The target is large ribosomal subunit protein eL31: MSASDFEERVVTIPLRDARAEPNHKRADKAMILIREHLAKHFSVDEDAVRLDPSINEAAWARGRANTPSKIRVRAARFEEEGEAIVEAETAE

The starting binder is a nanobody: QLQLVESGGGLVQPGGSLRLSCEASGFIFDQSIMGWYRQAPGKQRELVAFIMAKGVTHYADSVKGRFTISRDNAKNTVYLQMNSLRPEDTAIYYCATNQPDDGGSGSNKMYWGKGTPVTVSS

Backbone model:
Amino acid sequence: MSASDFEERVVTIPLRDARAEPNHKRADKAMILIREHLAKHFSVDEDAVRLDPSINEAAWARGRANTPSKIRVRAARFEEEGEAIVEAETAE
Amino acid sequence: QLQLVESGGGLVQPGGSLRLSCEASGFIFDQSIMGWYRQAPGKQRELVAFIMAKGVTHYADSVKGRFTISRDNAKNTVYLQMNSLRPEDTAIYYCATNQPDDGGSGSNKMYWGKGTPVTVSS
């Protein structure tokens, strides 16, 4: 795959650690976990990961107290001005 | 039997507009990222734009504000509206998607259409 190609992956991200948080913090923790996982998977800085609102909506779909145990995310890695960036949306 | 068929290219004056279409088959279109690339003579192929399955778009800086990528999932078609065309936009434009390699070890690869030529000349 050349450096100019975008790379698409569907990634399953475990969210169990978010359940350890108080109810009002679970969605924030879930978003942190998702960002961390994608950054590691694609070898980019966390601030280069852009999460579409569909991911936050999926994390909250069953209410604040019922965070899913995992989430499927579709992500694209590409280069913009010489920097690697990841855009992600829900694959649900 | 993945297929990508581009159309809509042609000769146009600077400042003009063209709309490219790409009809897709052989994969689950509405769950796929679709892209447009271009290659000018003597240059490397470059990303022009891509659109994610839920509609998030990205554009190369050189086309931002002039080009618009869109998709119609009911028609399995992705479009590139090209406005304010410049001579440097002259290239063969390719539709592209990243899908699992049927004969590979489970990694994705890029699949390309045959291309549609665009010439911007006074």
């Amino acid at each position: 795959m050349s450096a100019s190609d975008f790379e698409e992956r569907v990634v399953t991200i475990p969210l169990r650690d978010a359940r350890a948080e108080p109810n009002h913090k679970r969605a924030d923790k879930a978003m942190i976990l998702i960002r961390e996982h994608l950054a590691k998977h694609f070898s980019v800085d966390e601030d280069a990961v852009r999460l579409d609102p569909s991911i936050n909506e999926a994390a909250w779909a069953r209410g604040r107290a019922n965070t899913p145990s995992k989430i499927r995310v579709r992500a694209a890695r590409f280069e913009e001005e010489g920097e690697a960036i990841v855009e992600a949306e829900t694959a649900e | 039997q993945l297929q990508l068929v581009e159309s809509g290219g042609g000769l146009v004056q600077p400042g003009g507009s063209l709309r490219l279409s790409c009809e897709a088959s052989g994969f689950i279109f509405d769950q796929s990222i679709m892209g447009w690339y271009r290659q000018a003579p003597g240059k490397q192929r470059e990303l022009v734009a891509f659109i994610m399955a839920k509609g998030v778009t990205h554009y190369a800086d050189s086309v931002k504000g002039r080009f618009t990528i869109s998709r119609d999932n009911a028609k399995n078609t992705v479009y590139l509206q090209m406005n304010s065309l410049r001579p440097e936009d002259t290239a063969i434009y390719y539709c592209a998607t990243n899908q699992p390699d049927d004969g590979g070890s489970g990694s994705n690869k890029m699949y390309w259409g045959k291309g549609t030529p665009v010439t911007v000349s006074s």

The site spans target strand residues, including E8, R74, A76, F78, E87 and E89, and the loop residue F6, so it mixes hydrophobic patches with mostly acidic charges. All three binder CDR loops and part of the framework meet it. Numbering runs sequentially along each chain, not by an antibody scheme.

All structures and effects described here are computed predictions, plausible but not verified by measurement. Each mutant makes one swap in the working design, the best binder so far, and is compared with it.

## Mutant 1: N108→Q

Should N108→Q go into the affinity-maturation round?

Prediction: Optional; binding seems unaffected.

In binder CDR3, N108 hydrogen-bonds to the backbone of target E8. The longer glutamine only grazes target E8 and R9, and binder V56 loses contact with target D52. Neither loss appears costly. N108 stays.

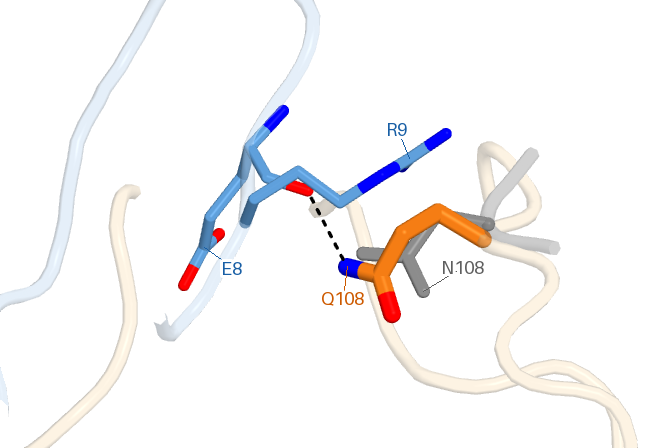
N108→Q, with the old side chain in gray, the new one in orange, and target E8 and R9 in blue. The close-ups each come from a single predicted structure, whose polar contacts are dashed; a bond that most other predictions lack is treated as absent in the text.

## Mutant 2: M52→E

Does M52→E improve binding to the target?

Prediction: No, it makes binding far worse.

M52, in binder CDR2, lies against target E87, A88 and E89. With glutamate, no reliable bound arrangement emerges. Repulsion from the two target acids may contribute, as may the loss of methionine's packing. M52 stays.

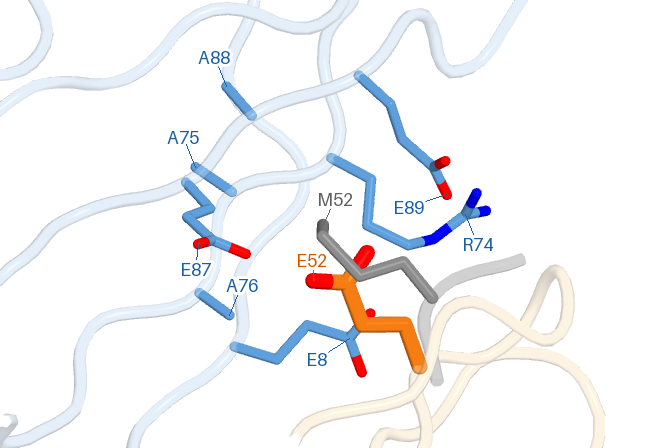
M52→E among target residues including R74, E87, A88 and E89.

## Mutant 3: K54→L

How does K54→L rate as a modification to binding?

Prediction: Beneficial, most likely.

K54, in binder CDR2, touches target E89 and T90, and its backbone hydrogen-bonds to that glutamate. Leucine keeps both interactions with target E89 but loses target T90. The contacts do not explain the gain, though they suggest that a positive charge is unnecessary here. L54 enters the working design.

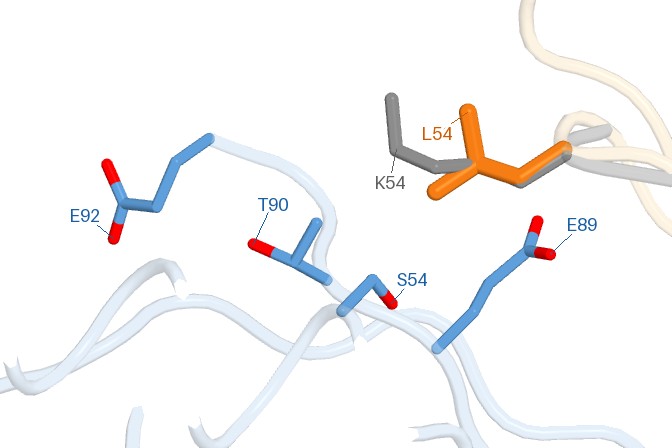
K54→L beside target S54, E89, T90 and E92.

## Mutant 4: I28→T

What would you expect I28→T to do to binding strength, if anything?

Prediction: Probably nothing.

Neither isoleucine nor the smaller, polar threonine makes a lasting target contact from this binder CDR1 position, which likely explains the indifference. I28 stays.

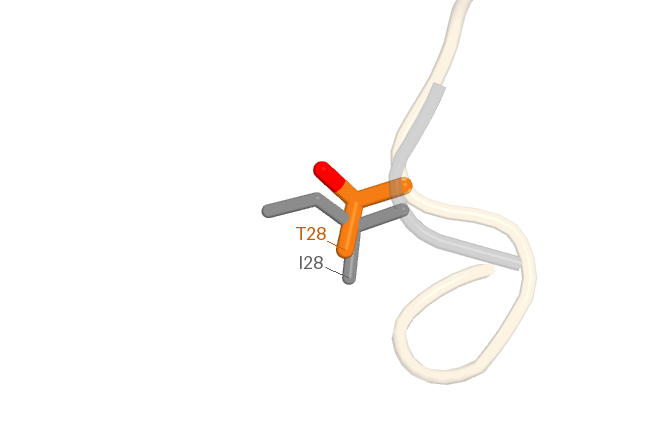
I28→T, with no target residue near enough to draw.

## Mutant 5: M52→G

Is M52→G a neutral change as far as binding goes?

Prediction: No, it is highly detrimental.

Binder M52 now rests on target A75, E87, A88 and E89. Glycine removes the side chain, and the binder can no longer be placed with confidence. Since no charge is added, lost packing or a looser CDR2 is the likely cause. M52 is retained.

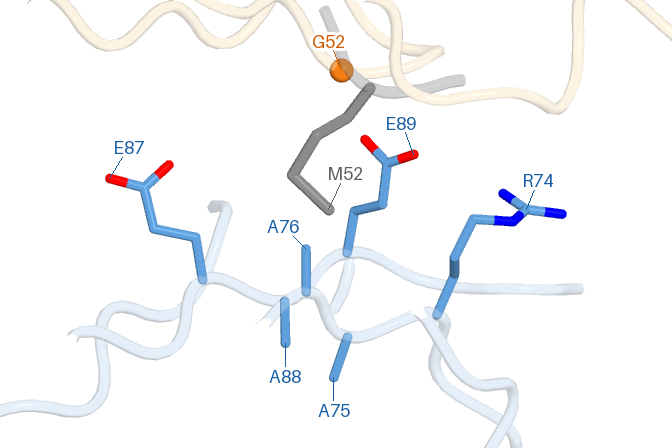
M52→G among target residues including A75, E87, A88 and E89.

## Mutant 6: G35→L

Should G35→L go into the affinity-maturation round?

Prediction: Yes; it seems to boost binding.

G35, in binder CDR1, hardly reaches target F6. Leucine packs against that aromatic residue, plausibly filling a hydrophobic gap. Binder Y37 and L47 also gain contacts with target A3 and M1, respectively.

In exchange, binder I33 loses its backbone hydrogen bond to target E8 and its contact with target A76, and binder Y37 loses its bond to the target F6 backbone. L35 joins L54 in the working design.

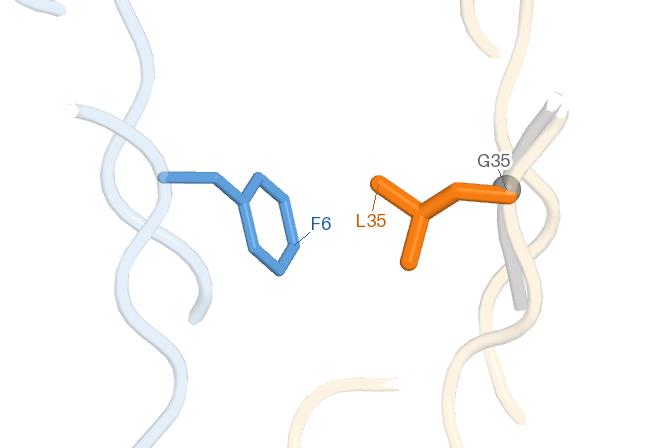
G35→L beside target F6.

## Mutant 7: I33→K

Does I33→K improve binding to the target?

Prediction: No, it makes binding much worse.

I33, in binder CDR1, nestles against target F6, E8 and R74. Lysine yields no dependable model of the complex. Although it could in principle pair with target E8, burying its charge near target F6 and R74 probably costs too much. I33 stays.

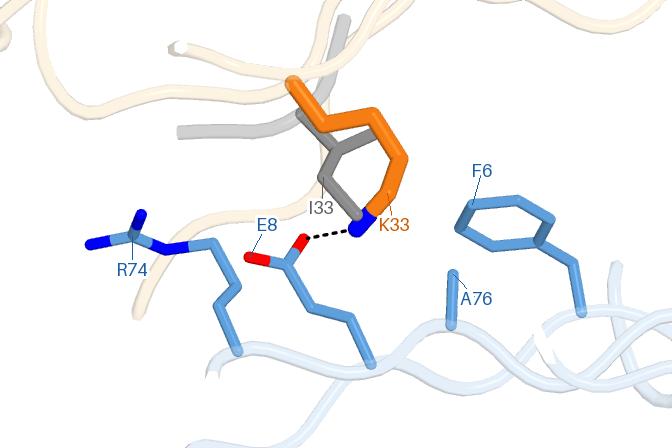
I33→K with target F6, E8, R74 and A76.

## Mutant 8: F50→L

How does F50→L rate as a modification to binding?

Prediction: Harmful, most likely.

F50, in binder CDR2, bridges target F6 and F78. Leucine reaches only the latter, and binder L47 loses target M1. A new hydrogen bond from binder H58 to target E80 and contact between binder D61 and target E81 do not compensate. The larger ring seems better able to span both phenylalanines, and F50 stays.

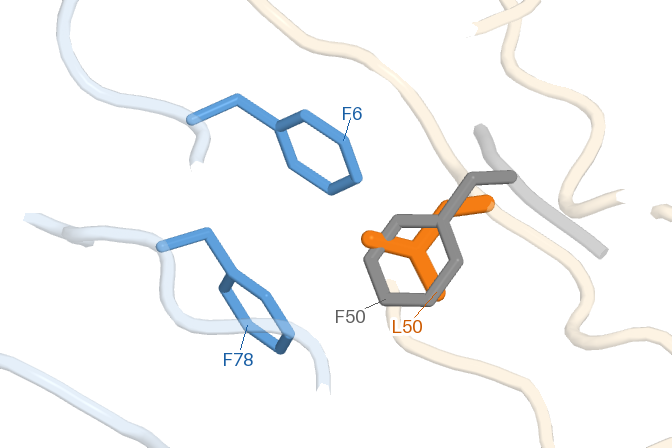
F50→L with target F6 and F78.

## Mutant 9: M52→K

What would you expect M52→K to do to binding strength?

Prediction: Probably weaken it severely.

Binder M52 lies along target E87 and E89, yet lysine, despite its complementary charge, leaves the binding geometry unresolved. Acid, base and glycine all fare badly, suggesting that this spot needs uncharged bulk against the carbon portions of the target glutamates. M52 remains.

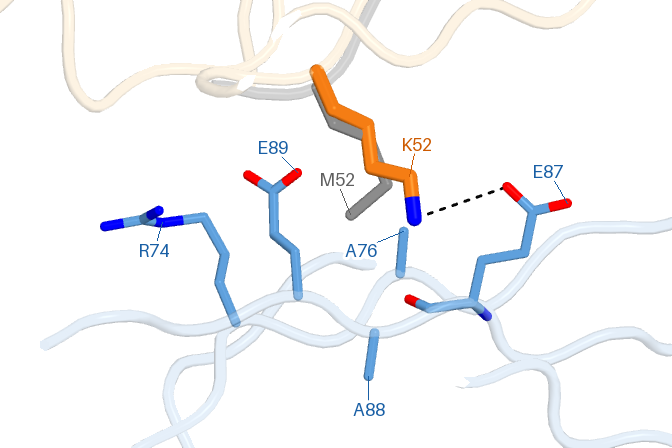
M52→K with target R74, A76, E87, A88 and E89.

## Mutant 10: L35→W

Is L35→W neutral as far as binding goes?

Prediction: No, it is detrimental.

Tryptophan keeps leucine's contact with target F6, reaches target A76 and hydrogen-bonds to target E8, while binder M52 gains target A88. However, binder I33 and F50 both lose target F6, and binder L47 loses target M1. The bulky ring probably crowds out its neighbors, whereas glycine leaves a gap. L35 stays.

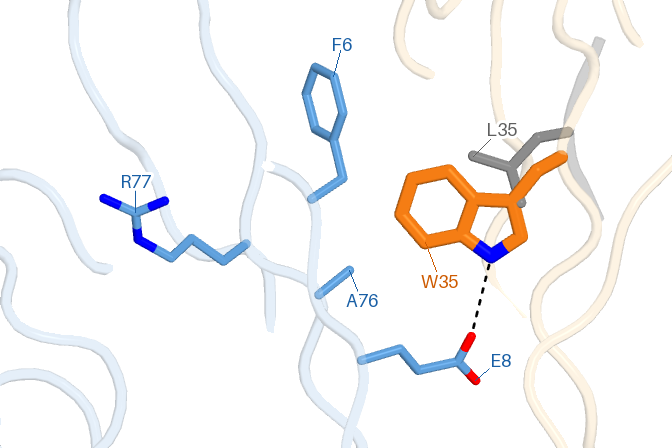
L35→W with target F6, E8, A76 and R77.

## Mutant 11: H58→Y

Should H58→Y go into the affinity-maturation round?

Prediction: Optional; binding seems unchanged.

Either ring at this binder CDR2 position rests on target F78 and E80. Binder M52, L54 and V56 gain contacts with target A75, T90 and E89, respectively. Meanwhile, binder I33 loses target R74, and binder K64 loses its salt bridge to target E80. These shifts may cancel out. H58 stays.

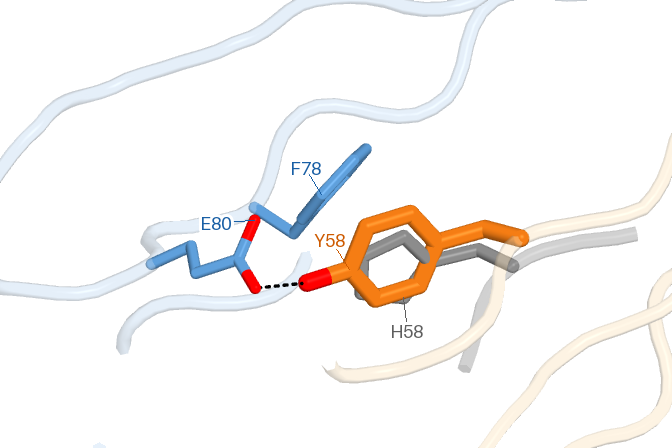
H58→Y beside target F78 and E80.

## Mutant 12: M110→K

Does M110→K improve binding to the target?

Prediction: Yes, it is expected to.

M110, in binder CDR3, packs against target F6, whereas lysine only brushes it, so direct contacts do not explain the gain. A flexible, positive side chain may suit a partly exposed position near the target's acidic N-terminal stretch. K110 joins L35 and L54 in the working design.

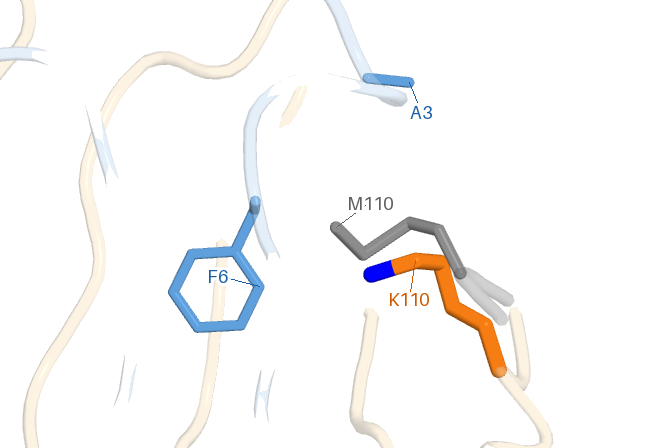
M110→K beside target A3 and F6.

## Mutant 13: I33→L

How does I33→L rate as a modification to binding?

Prediction: Harmful, most likely.

Leucine keeps isoleucine's contacts with target F6 and E8 but misses target R74, while binder F50 gains target A76. The two side chains match in size and differ in branching, so shape seems to matter here as well as hydrophobicity. I33 is retained.

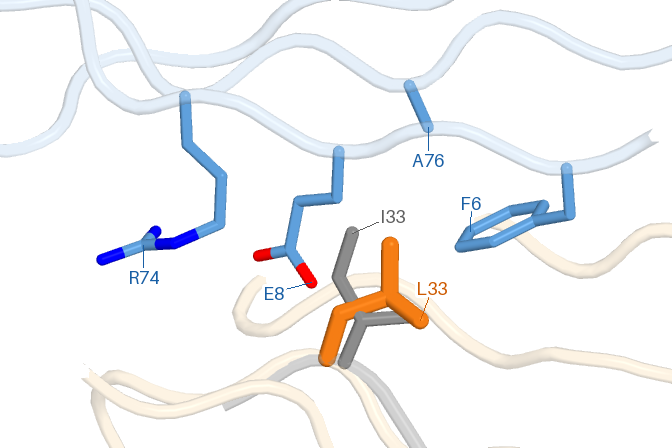
I33→L with target F6, E8, R74 and A76.

## Mutant 14: D102→P

What would you expect D102→P to do to binding strength, if anything?

Prediction: Probably weaken it greatly.

D102, in binder CDR3, forms a salt bridge with target R72, while proline makes no persistent contact. Binder I33 also loses target R74, though binder N108 gains a hydrogen bond to target E8. Proline both removes a charge and constrains the backbone, and this mutant alone cannot separate those effects. D102 stays.

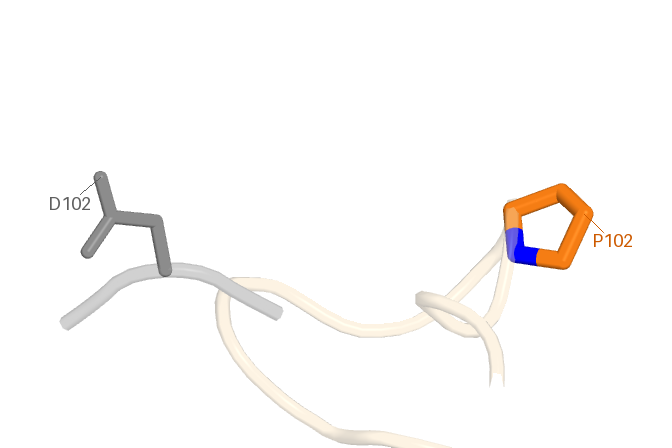
D102→P, with the old binder overlaid on the new pose and no target residue near enough to draw.

## Mutant 15: G104→Y

Is G104→Y a neutral change for binding?

Prediction: Yes, neutral.

G104, in binder CDR3, only skims target R9 and V10, and tyrosine does no more despite its large ring. The position probably lies at the rim, where added bulk finds little to grip. G104 stays.

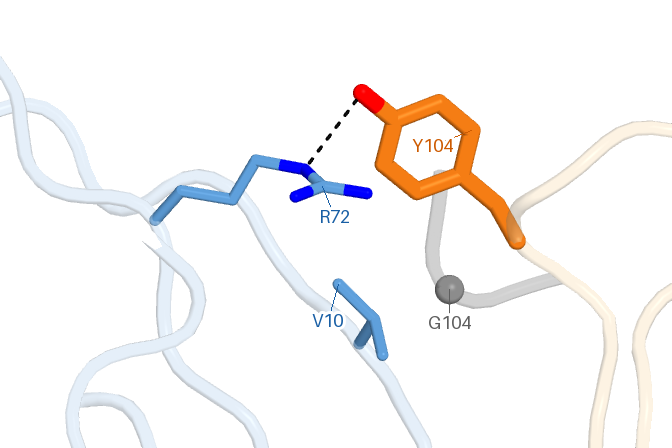
G104→Y near target V10 and R72, with the old binder overlaid on the new pose.

## Mutant 16: G104→S

Should G104→S go into the affinity-maturation round?

Prediction: Optional; binding seems unaffected.

The small, polar serine gives up glycine's faint touch on target R9 and V10. Together with the tyrosine result, this suggests that binder position 104 contributes little. The working design keeps glycine.

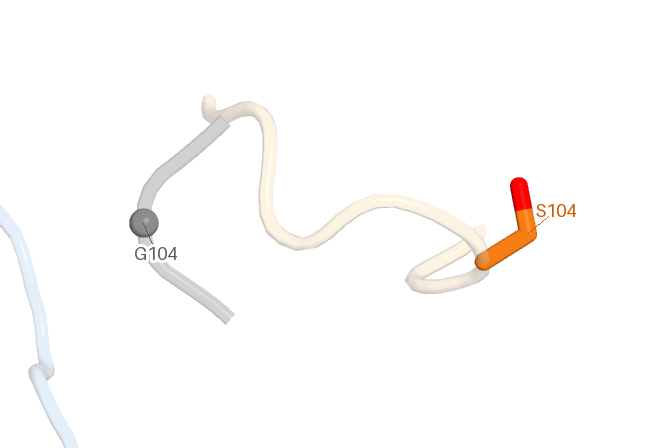
G104→S, with the old binder overlaid on the new pose and no target residue within drawing range.

## Mutant 17: D102→V

Does D102→V improve binding to the target?

Prediction: No, it is roughly neutral.

Valine forfeits the salt bridge to target R72 without replacing it, and binder Y37 loses target A3. The bridge therefore looks dispensable, and proline's large penalty more likely comes from its effect on the CDR3 backbone. D102 remains.

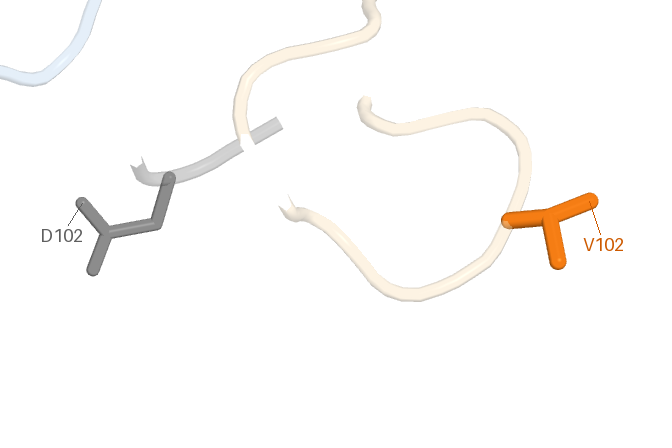
D102→V, with the old binder overlaid on the new pose and no target residue close enough to show.

## Mutant 18: K110→I

How does K110→I rate as a modification to binding?

Prediction: Harmful, most likely.

Where lysine grazes target F6, isoleucine packs against target A3 and F6. Binder M52 gains target R74 and A75, and binder V56 gains target D52, but binder I33 loses target R74. Both isoleucine and methionine make more contact than lysine yet fare worse, so charge or solvation may outweigh packing here. K110 stays.

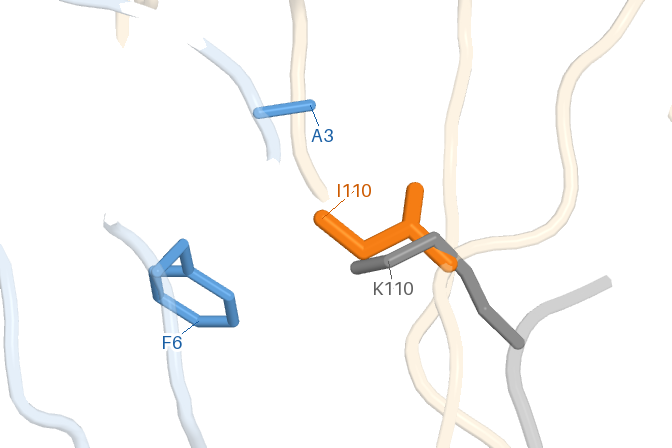
K110→I beside target A3 and F6.

## Mutant 19: N108→R

What would you expect N108→R to do to binding strength?

Prediction: Probably weaken it.

Arginine replaces asparagine's hydrogen bond to the target E8 backbone with a salt bridge to its side chain, and lies along target E8, R9 and V10. Binder F50 gains target A76, while target R74 gains binder M52 and loses binder I33.

The contacts leave the decline unexplained, since glutamine drops the same hydrogen bond without penalty. Accommodating the longer arginine may strain the loop. N108 stays.

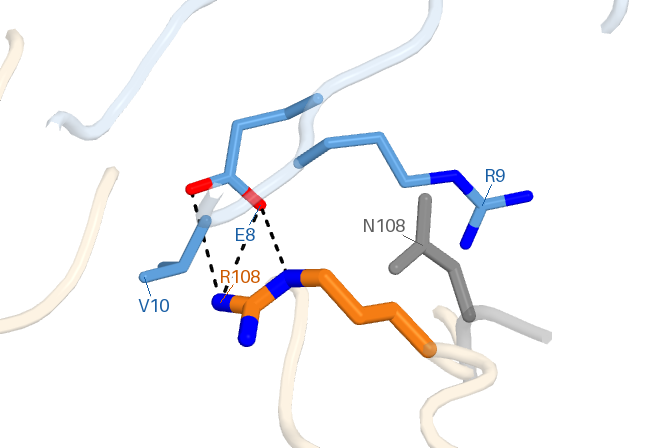
N108→R with target E8, R9 and V10.

## What the target favors

The best design overall carries G35→L + K54→L + M110→K: QLQLVESGGGLVQPGGSLRLSCEASGFIFDQSIMLWYRQAPGKQRELVAFIMALGVTHYADSVKGRFTISRDNAKNTVYLQMNSLRPEDTAIYYCATNQPDDGGSGSNKKYWGKGTPVTVSS

It is predicted to bind far better than the starting nanobody, and its interface is modelled with confidence.

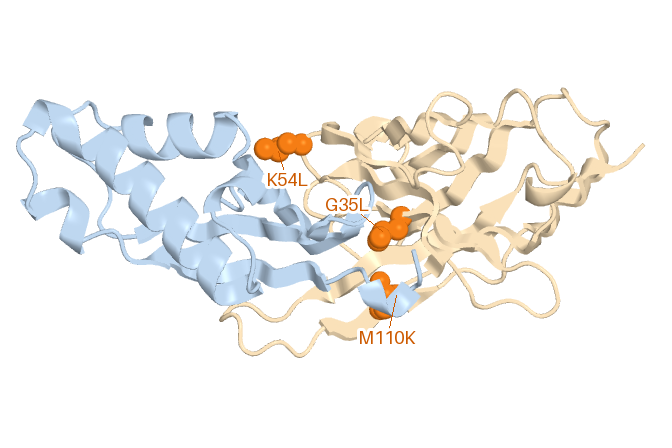
The whole final complex, with the target in pale blue, the binder in pale orange and side chains that differ from the start as orange spheres.

The predictions favor a closely fitted hydrophobic core around target F6 and F78. On the binder, that means isoleucine at 33, which also reaches target R74, a medium-sized leucine at 35 and an aromatic ring at 50. Alongside, binder M52 supplies uncharged bulk against target E87 and E89, and leucine is preferred to lysine at binder position 54, whose backbone bonds to target E89.

In binder CDR3, the predictions favor lysine over methionine or isoleucine at 110, and an amide over arginine at 108. Binder positions 28, 58 and 104 tolerate the swaps tried, without gain.

The binder changes to avoid, by these predictions, are charge or glycine at 52, lysine or altered branching at 33, tryptophan at 35, leucine at 50 and proline at 102. On this acidic surface, an opposite charge or an extra contact does not by itself improve predicted binding; a side chain also has to fit among its neighbors.